Substitutions in an antibody Fv against Lar-like restriction alleviation protein

The target is Lar-like restriction alleviation protein: MPKPKLRKAGRELVEKYGSLSAAPDEALAAVTKRCNGPCRKRKPLSEFHRYSGRSVDGFRAVCKQCRREAERERQRVKRKPAQEETE

The starting Fv, numbered sequentially along each chain: VH: QVQLQQPGAELVKPGASVKVSCKASGYSLDDYIMYWVKQRPGQGLEWIGRITPLYDITNYNQKFKGKATLTVDKSSSTAYMQLSSLTSEDSAVYYCAIQRLHGPEVMAYWGQGTSVTVSS VL: DIVMTQSQKFMSTSVGDRVSVTCKASQNIGSRLAWYQQKPGQSPKALIYSASNRASGVPDRFTGSGSGTDFTLTISNVQSEDLAEYFCQQYDELPQTFGAGTKLELK

Modelled complex:
Amino acid sequence: MPKPKLRKAGRELVEKYGSLSAAPDEALAAVTKRCNGPCRKRKPLSEFHRYSGRSVDGFRAVCKQCRREAERERQRVKRKPAQEETE
Amino acid sequence: QVQLQQPGAELVKPGASVKVSCKASGYSLDDYIMYWVKQRPGQGLEWIGRITPLYDITNYNQKFKGKATLTVDKSSSTAYMQLSSLTSEDSAVYYCAIQRLHGPEVMAYWGQGTSVTVSS
Amino acid sequence: DIVMTQSQKFMSTSVGDRVSVTCKASQNIGSRLAWYQQKPGQSPKALIYSASNRASGVPDRFTGSGSGTDFTLTISNVQSEDLAEYFCQQYDELPQTFGAGTKLELK
């Protein structure tokens, strides 16, 4: 893994808590990343779910809002699966 | 399946230095925070410091700054603690321990400890 | 530094009993508290993290409770293998600090 760059706010949290994912939610507001989901907005880490798998920052790449919207779209499609086919 | 291997004992003279190793097997050091803890006979546990290899960040208990130096060698998956200017107060068992970087906030796996004896 | 106080150095118990080990922090640490067990000649073993979560492989007779400054490790149905020393540890601020320990002995 290449050595990740931490901005000042992120480095301070790692120094205090040991990792970004270990920081309390109120402290995470100072550290931001870009959502890899449809919104593409830069959001505080508190807007991403924690993730215990291998990752640089310990958070999901897609924000909570985009994940909620994707789940709503999957539920909508399941309710109408046959409507897209030619009769 | 992480295992931490430390030497069992080190006998050293006052004024010298010792470097205690802690070899991790099973996974990359980048997945963990490495801790060092001191325990004197009949006494409790003292937190010496930790190193976070992924970010290259080290934190020391101020009490141990100048006494302990924490390093890692990622190529050999080994963490080291060097203790300098040894005195009888440094005679203790020293543990390395690890926490998953993005997992439960606890030192989940511990080495068996290295007994350092400072004897003239 | 945050001082962690375990007011009982020794506690006597019998197999099958319920025992509570207490730990008090010198300031509010939220739930950032862990418990460790150490048997003679062995390294510490993680029991509890985040005040109440059992570490992997820890029997459910071990429960942690509390938040803020007052914390308790409760061992229900004490077994002979539970005779050990128990340490609390805060990880809210650096340096992380441990209580002095409570030794659990058979009556």

All structures and binding changes here are computed predictions, not laboratory observations.

Trial 1, heavy-chain Y55→N/R100→H, gives a predicted loss. In the starting design, Y55 in CDR-H2 lies against target P4, L6 and V14 and hydrogen-bonds to the V56 backbone, while R100 in CDR-H3 bonds to the backbone of target S52. The variant cannot be placed reliably on the target. Asparagine seems a poor match for that nonpolar patch, but either substitution could be responsible. The starting design remains the current lead.

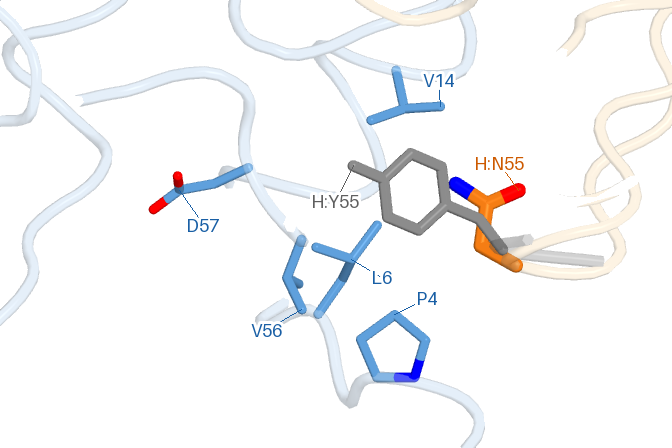
Heavy-chain Y55→N, laid onto the earlier pose, with the old side chain gray, the new one orange and target P4, L6, V14, V56 and D57 blue. These views use one predicted model apiece and draw its polar contacts as dashes; only those that persist from model to model count as bonds in the text.

Trial 2, heavy-chain D31→E in CDR-H1, is predicted to be tolerated. Aspartate forms a salt bridge with target R54, whereas the longer glutamate keeps the charge but finds no lasting partner. Heavy-chain H102 gains a hydrogen bond to the target V56 backbone, which may compensate. D31 stays.

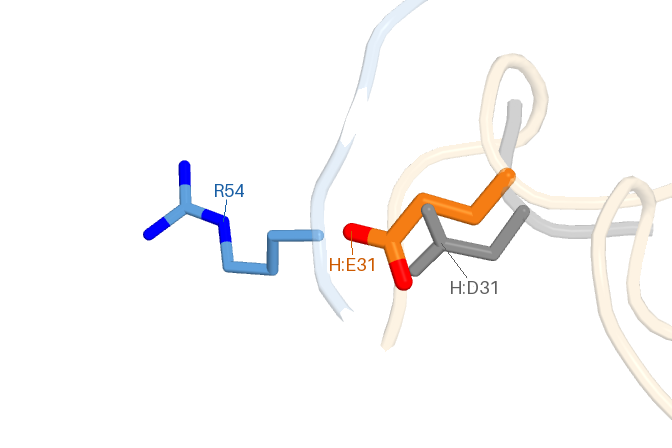
Heavy-chain D31→E beside target R54.

In trial 3, heavy-chain I57→S/L101→F is predicted to be severely damaging. I57 in CDR-H2 covers target R11, V14 and E15, and L101 in CDR-H3 rests on target S19 and bonds to it through its own backbone. The variant has no dependable binding pose. Serine gives up nonpolar surface and a rigid phenyl ring may crowd S19, but the effects cannot be separated. Both are dropped.

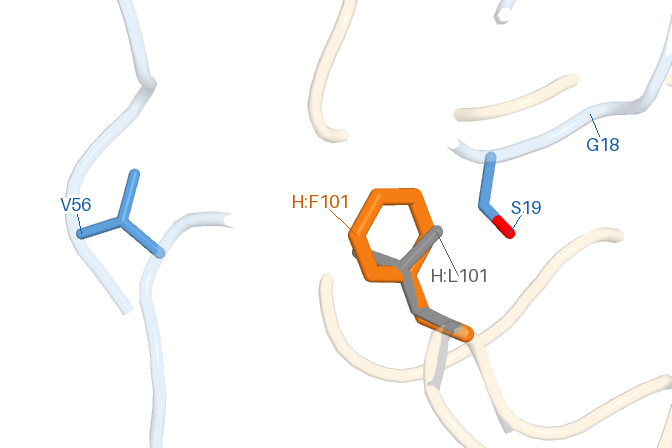
Heavy-chain L101→F with target G18, S19 and V56.

Trial 4, heavy-chain I57→L, leaves predicted binding about level. Leucine still covers target V14 and E15 but misses R11. Heavy-chain R50 and N59 lose hydrogen bonds to the backbone of target K16 and E15, respectively, while heavy-chain H102 gains bonds to that of V56 and G58. A similar aliphatic side chain apparently serves here, though I57 is retained.

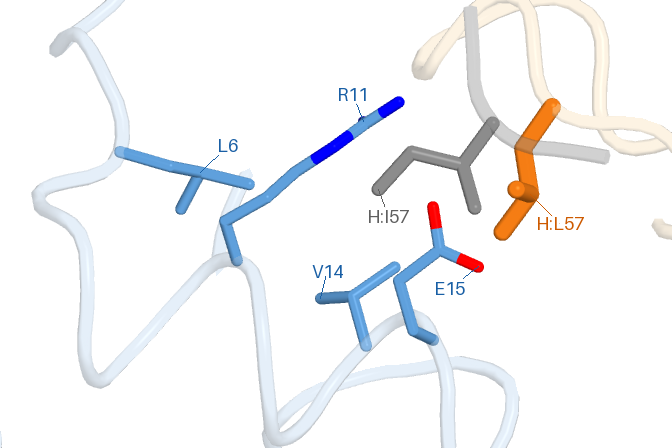
Heavy-chain I57→L among target L6, R11, V14 and E15.

Trial 5, light-chain L94→P in CDR-L3, brings a predicted gain. Leucine only grazes target E15 and K16, whereas proline sits against K16. Heavy-chain R50 now meets target G18, and heavy-chain T52 contacts target V14 and hydrogen-bonds to the G18 backbone. The compact, rigid proline may let this stretch of the target settle closer to CDR-H2. This variant becomes the current lead.

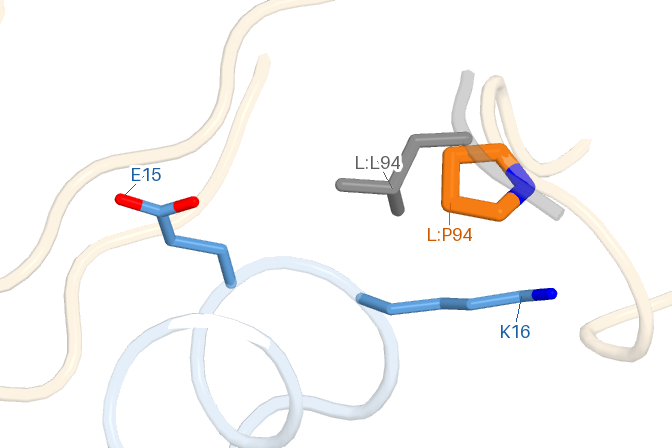
Light-chain L94→P next to target E15 and K16.

For trial 6, heavy-chain L101→M is predicted to be advantageous. Like leucine, methionine touches target S19 and makes backbone hydrogen bonds to S19 and S21. Heavy-chain N59 gains contact with target E15, and heavy-chain Y55 loses its bond to the target V56 backbone. A flexible, unbranched side chain may fit more easily, but the contacts do not really explain the gain. M101 is carried forward.

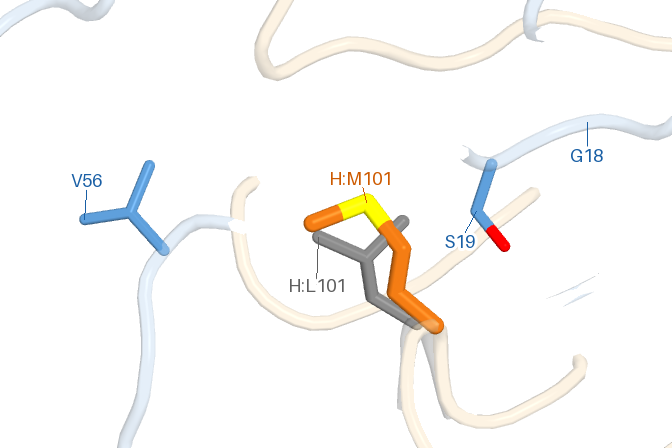
Heavy-chain L101→M with target G18, S19 and V56.

Trial 7 combines heavy-chain I33→V/H102→W, for a predicted gain. In CDR-H1, valine keeps isoleucine's contact with target G18. In CDR-H3, histidine lies along target V56, D57 and G58 and hydrogen-bonds to S21 and the loop backbone. Tryptophan instead covers G53, R54 and S55, bonds to the S52 backbone and holds S21 through its own backbone. Heavy-chain M101 loses its bonds to target S19 and S21. The broad indole plausibly suits this loop, although this trial cannot divide the credit. Both substitutions join the current lead.

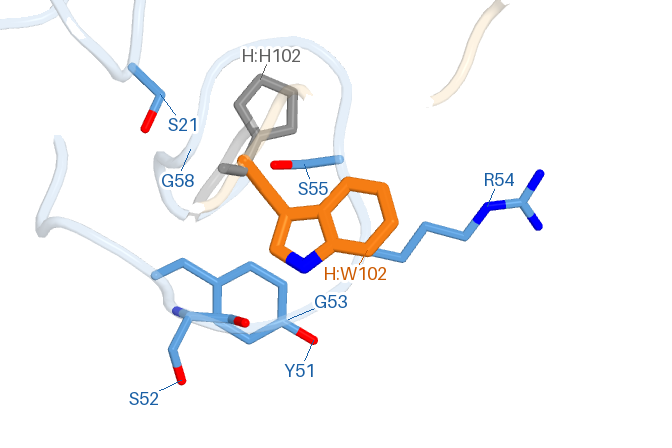
Heavy-chain H102→W with target S21, Y51, S52, G53, R54, S55 and G58.

A predicted loss follows in trial 8 from heavy-chain S28→T/T52→I/E105→P. T28 in CDR-H1 brushes target R54 and P105 in CDR-H3 meets target A22, where neither old residue had a stable contact. In CDR-H2, I52 touches target G18 but lacks threonine's hydrogen bond to that backbone and its contact with V14. Heavy-chain I57 and N59 also lose interactions with target V14 and E15. Removing the T52 hydroxyl is a plausible cause, though it is not isolated. New hydrogen bonds to target S19 and S21 do not rescue the set, which is discarded.

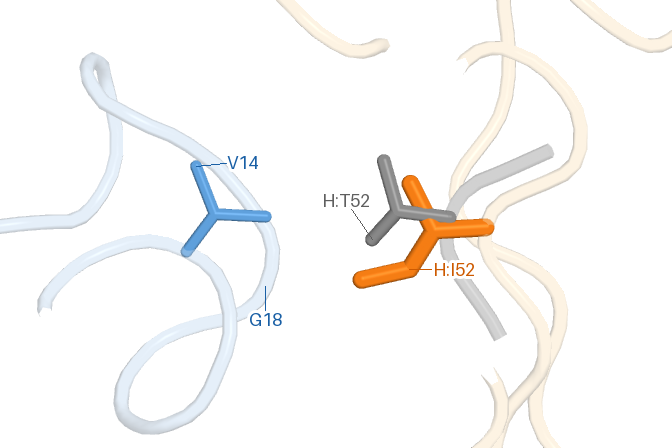
Heavy-chain T52→I beside target V14 and G18.

Trial 9, heavy-chain L54→I/E105→P with light-chain Y91→V, is predicted to be advantageous. I54 in CDR-H2 keeps leucine's contact with target P4 but not V56. P105 again meets target A22, and V91 in CDR-L3 just reaches target Y17, where tyrosine had no consistent contact. Heavy-chain G103 gains a backbone bond to target S21, while light-chain E93 loses a salt bridge with target K16. Proline may steady CDR-H3, since the G103 bond also appeared in trial 8, but no single substitution can claim the gain. All three are kept.

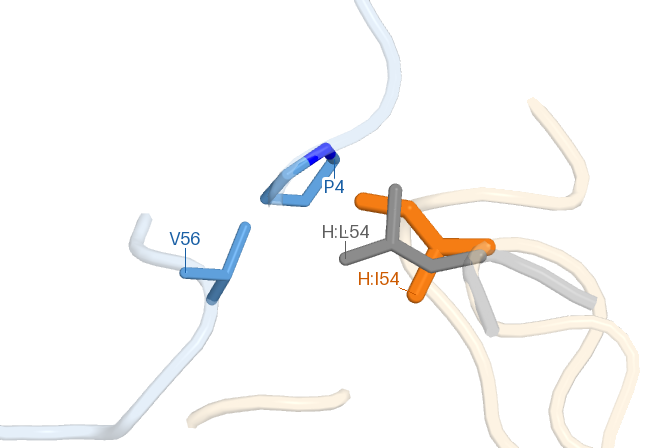
Heavy-chain L54→I with target P4 and V56.

Trial 10 makes the reversion heavy-chain V33→I, and the result is a predicted loss. Both residues touch target G18, but with isoleucine, heavy-chain W102 and G103 lose their hydrogen bonds to target S21, and W102 also loses its bond to S52. Contacts gained elsewhere do not make up for this. The extra carbon may shift the target enough to disturb CDR-H3. V33 stays.

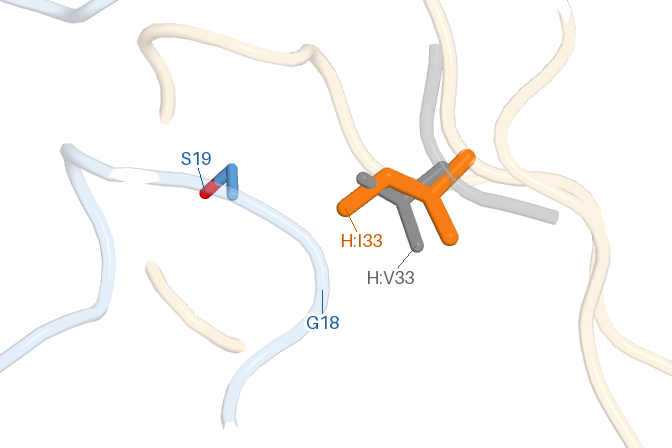
Heavy-chain V33→I near target G18 and S19.

Heavy-chain Y55→T, in trial 11, produces a large predicted loss. The tyrosine ring spans target P4, L6 and V14, and with threonine no trustworthy pose emerges. Together with trial 1, this suggests that a small polar residue cannot fill the patch. The current lead keeps Y55.

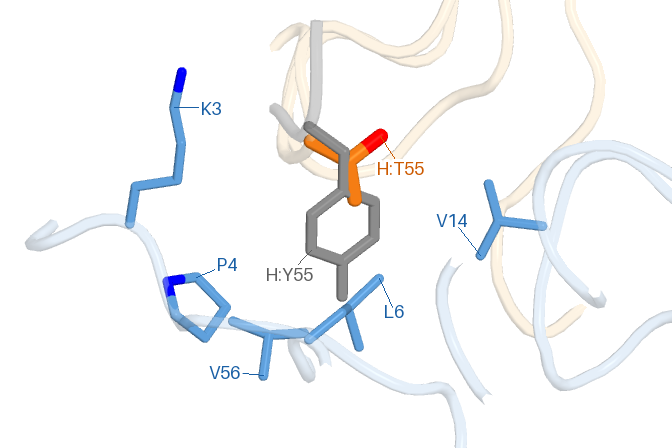
Heavy-chain Y55→T with target K3, P4, L6, V14 and V56.

Trial 12, heavy-chain Y55→F with light-chain E93→D, is predicted to be neutral. Phenylalanine preserves the contacts with target P4, L6 and V14, suggesting that the ring matters more than the hydroxyl. D93 in CDR-L3 forms a salt bridge with target K16, which glutamate hardly reaches, while heavy-chain N59 and M101 lose contact with target E15 and V56, respectively. Small effects could be cancelling, and neither substitution is adopted.

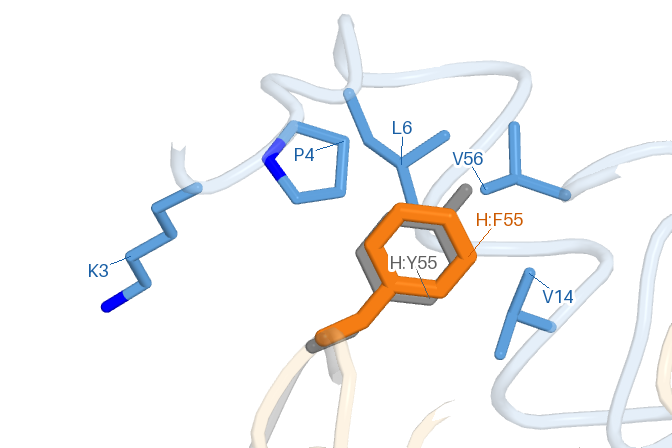
Heavy-chain Y55→F with target K3, P4, L6, V14 and V56.

In trial 13, heavy-chain W102→Y is predicted to be damaging. Tyrosine still lies against target G53 and R54 and keeps the backbone bond to S21, but it touches S52 without hydrogen-bonding to its backbone. Heavy-chain D31 also loses close contact with target R54. The indole's size and NH donor probably both help, so W102 is retained.

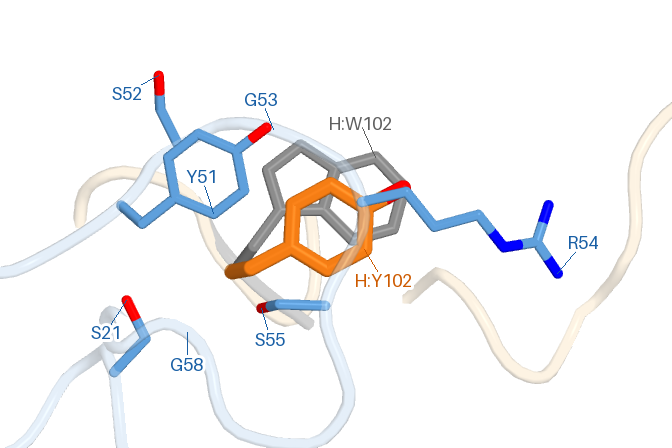
Heavy-chain W102→Y with target S21, Y51, S52, G53, R54, S55 and G58.

Trial 14, heavy-chain T52→Q, causes a steep predicted loss. Glutamine touches target G18 but loses the hydrogen bond to its backbone and the contact with V14. Heavy-chain V33, R50 and I57 also come away from target G18, Y17 and V14, respectively. Polarity alone seems insufficient: with isoleucine also missing that bond, the site appears to favor a short side chain bearing a hydroxyl. T52 stays.

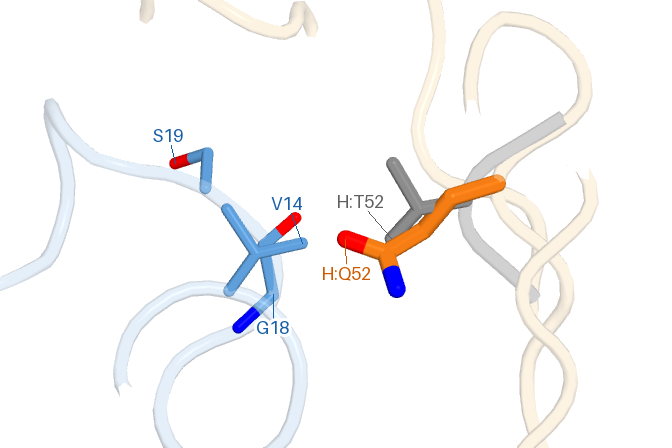
Heavy-chain T52→Q with target V14, G18 and S19.

Trial 15, heavy-chain G103→A in CDR-H3, is predicted to be tolerated. The hydrogen bond to target S21 comes from the binder's backbone and survives the added methyl. Heavy-chain N59 loses contact with target E15 and light-chain R32 loses its salt bridge to target E26, at no clear cost. Glycine remains.

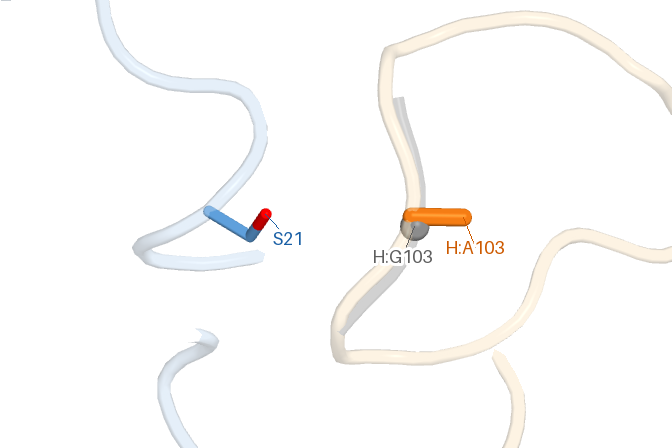
Heavy-chain G103→A beside target S21.

With trial 16, the reversion heavy-chain I54→L, predicted binding is essentially unchanged. Leucine touches target V56 as well as P4, while heavy-chain D31 loosens against target R54 and heavy-chain M101 against S19 and V56. The two isomers look interchangeable, so the predicted gain in trial 9 probably came from the other substitutions. I54 stays.

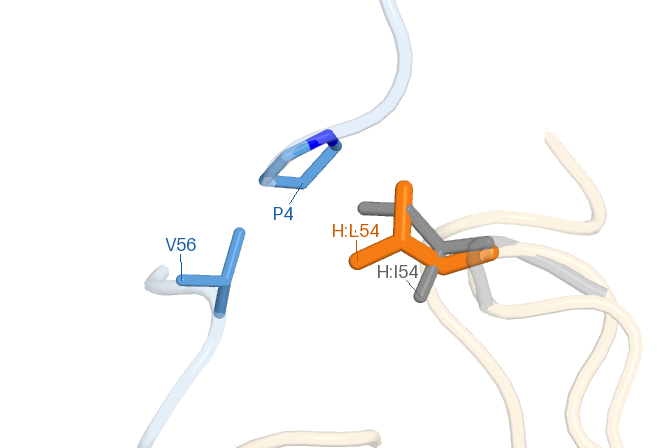
Heavy-chain I54→L with target P4 and V56.

Trial 17, heavy-chain Y35→F in CDR-H1, is predicted to make little difference. Tyrosine only skims target Y17 and phenylalanine makes no persistent contact, so the hydroxyl seems to contribute little. The current lead is unchanged.

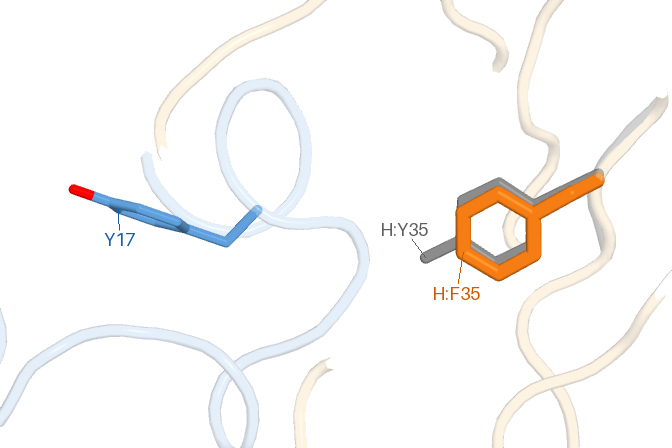
Heavy-chain Y35→F near target Y17.

The best design overall is the one from trial 9, carrying heavy-chain I33→V/L54→I/L101→M/H102→W/E105→P and light-chain Y91→V/L94→P. It shows a large predicted gain over the start, with a confidently modelled interface.

Its sequence is: VH: QVQLQQPGAELVKPGASVKVSCKASGYSLDDYVMYWVKQRPGQGLEWIGRITPIYDITNYNQKFKGKATLTVDKSSSTAYMQLSSLTSEDSAVYYCAIQRMWGPPVMAYWGQGTSVTVSS VL: DIVMTQSQKFMSTSVGDRVSVTCKASQNIGSRLAWYQQKPGQSPKALIYSASNRASGVPDRFTGSGSGTDFTLTISNVQSEDLAEYFCQQVDEPPQTFGAGTKLELK

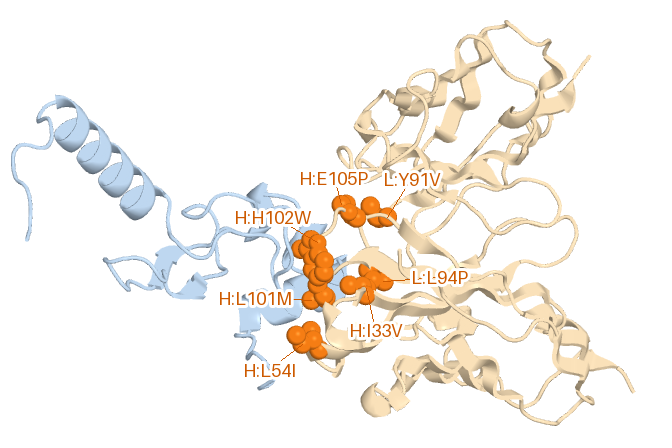
The final complex, with the target pale blue, the binder pale orange and side chains that differ from the start as orange spheres.

The predictions favor a close fit along target V14 to G18 and an aromatic ring on the P4, L6 and V14 patch. On the heavy chain, that means tyrosine or probably phenylalanine at 55, isoleucine or leucine at 54 and 57, threonine at 52 and valine at 33, with R50 and N59 bonding to the target backbone. In CDR-H3 they favor methionine at 101 over target S19, tryptophan at 102 against the S52 to R54 loop, and backbone hydrogen bonds to S21. Proline is preferred at light-chain 94, against target K16. Heavy-chain P105 and light-chain V91 belong to the best design, but their separate contributions are unresolved.

Individual salt bridges seem less decisive, since those to target R54, K16 and E26 come or go without a matching change in predicted binding. On the heavy chain, the predictions argue against a small polar residue at 55, a longer side chain or one without the hydroxyl at 52, extra bulk at 33, tyrosine in place of W102, and serine at 57 combined with phenylalanine at 101.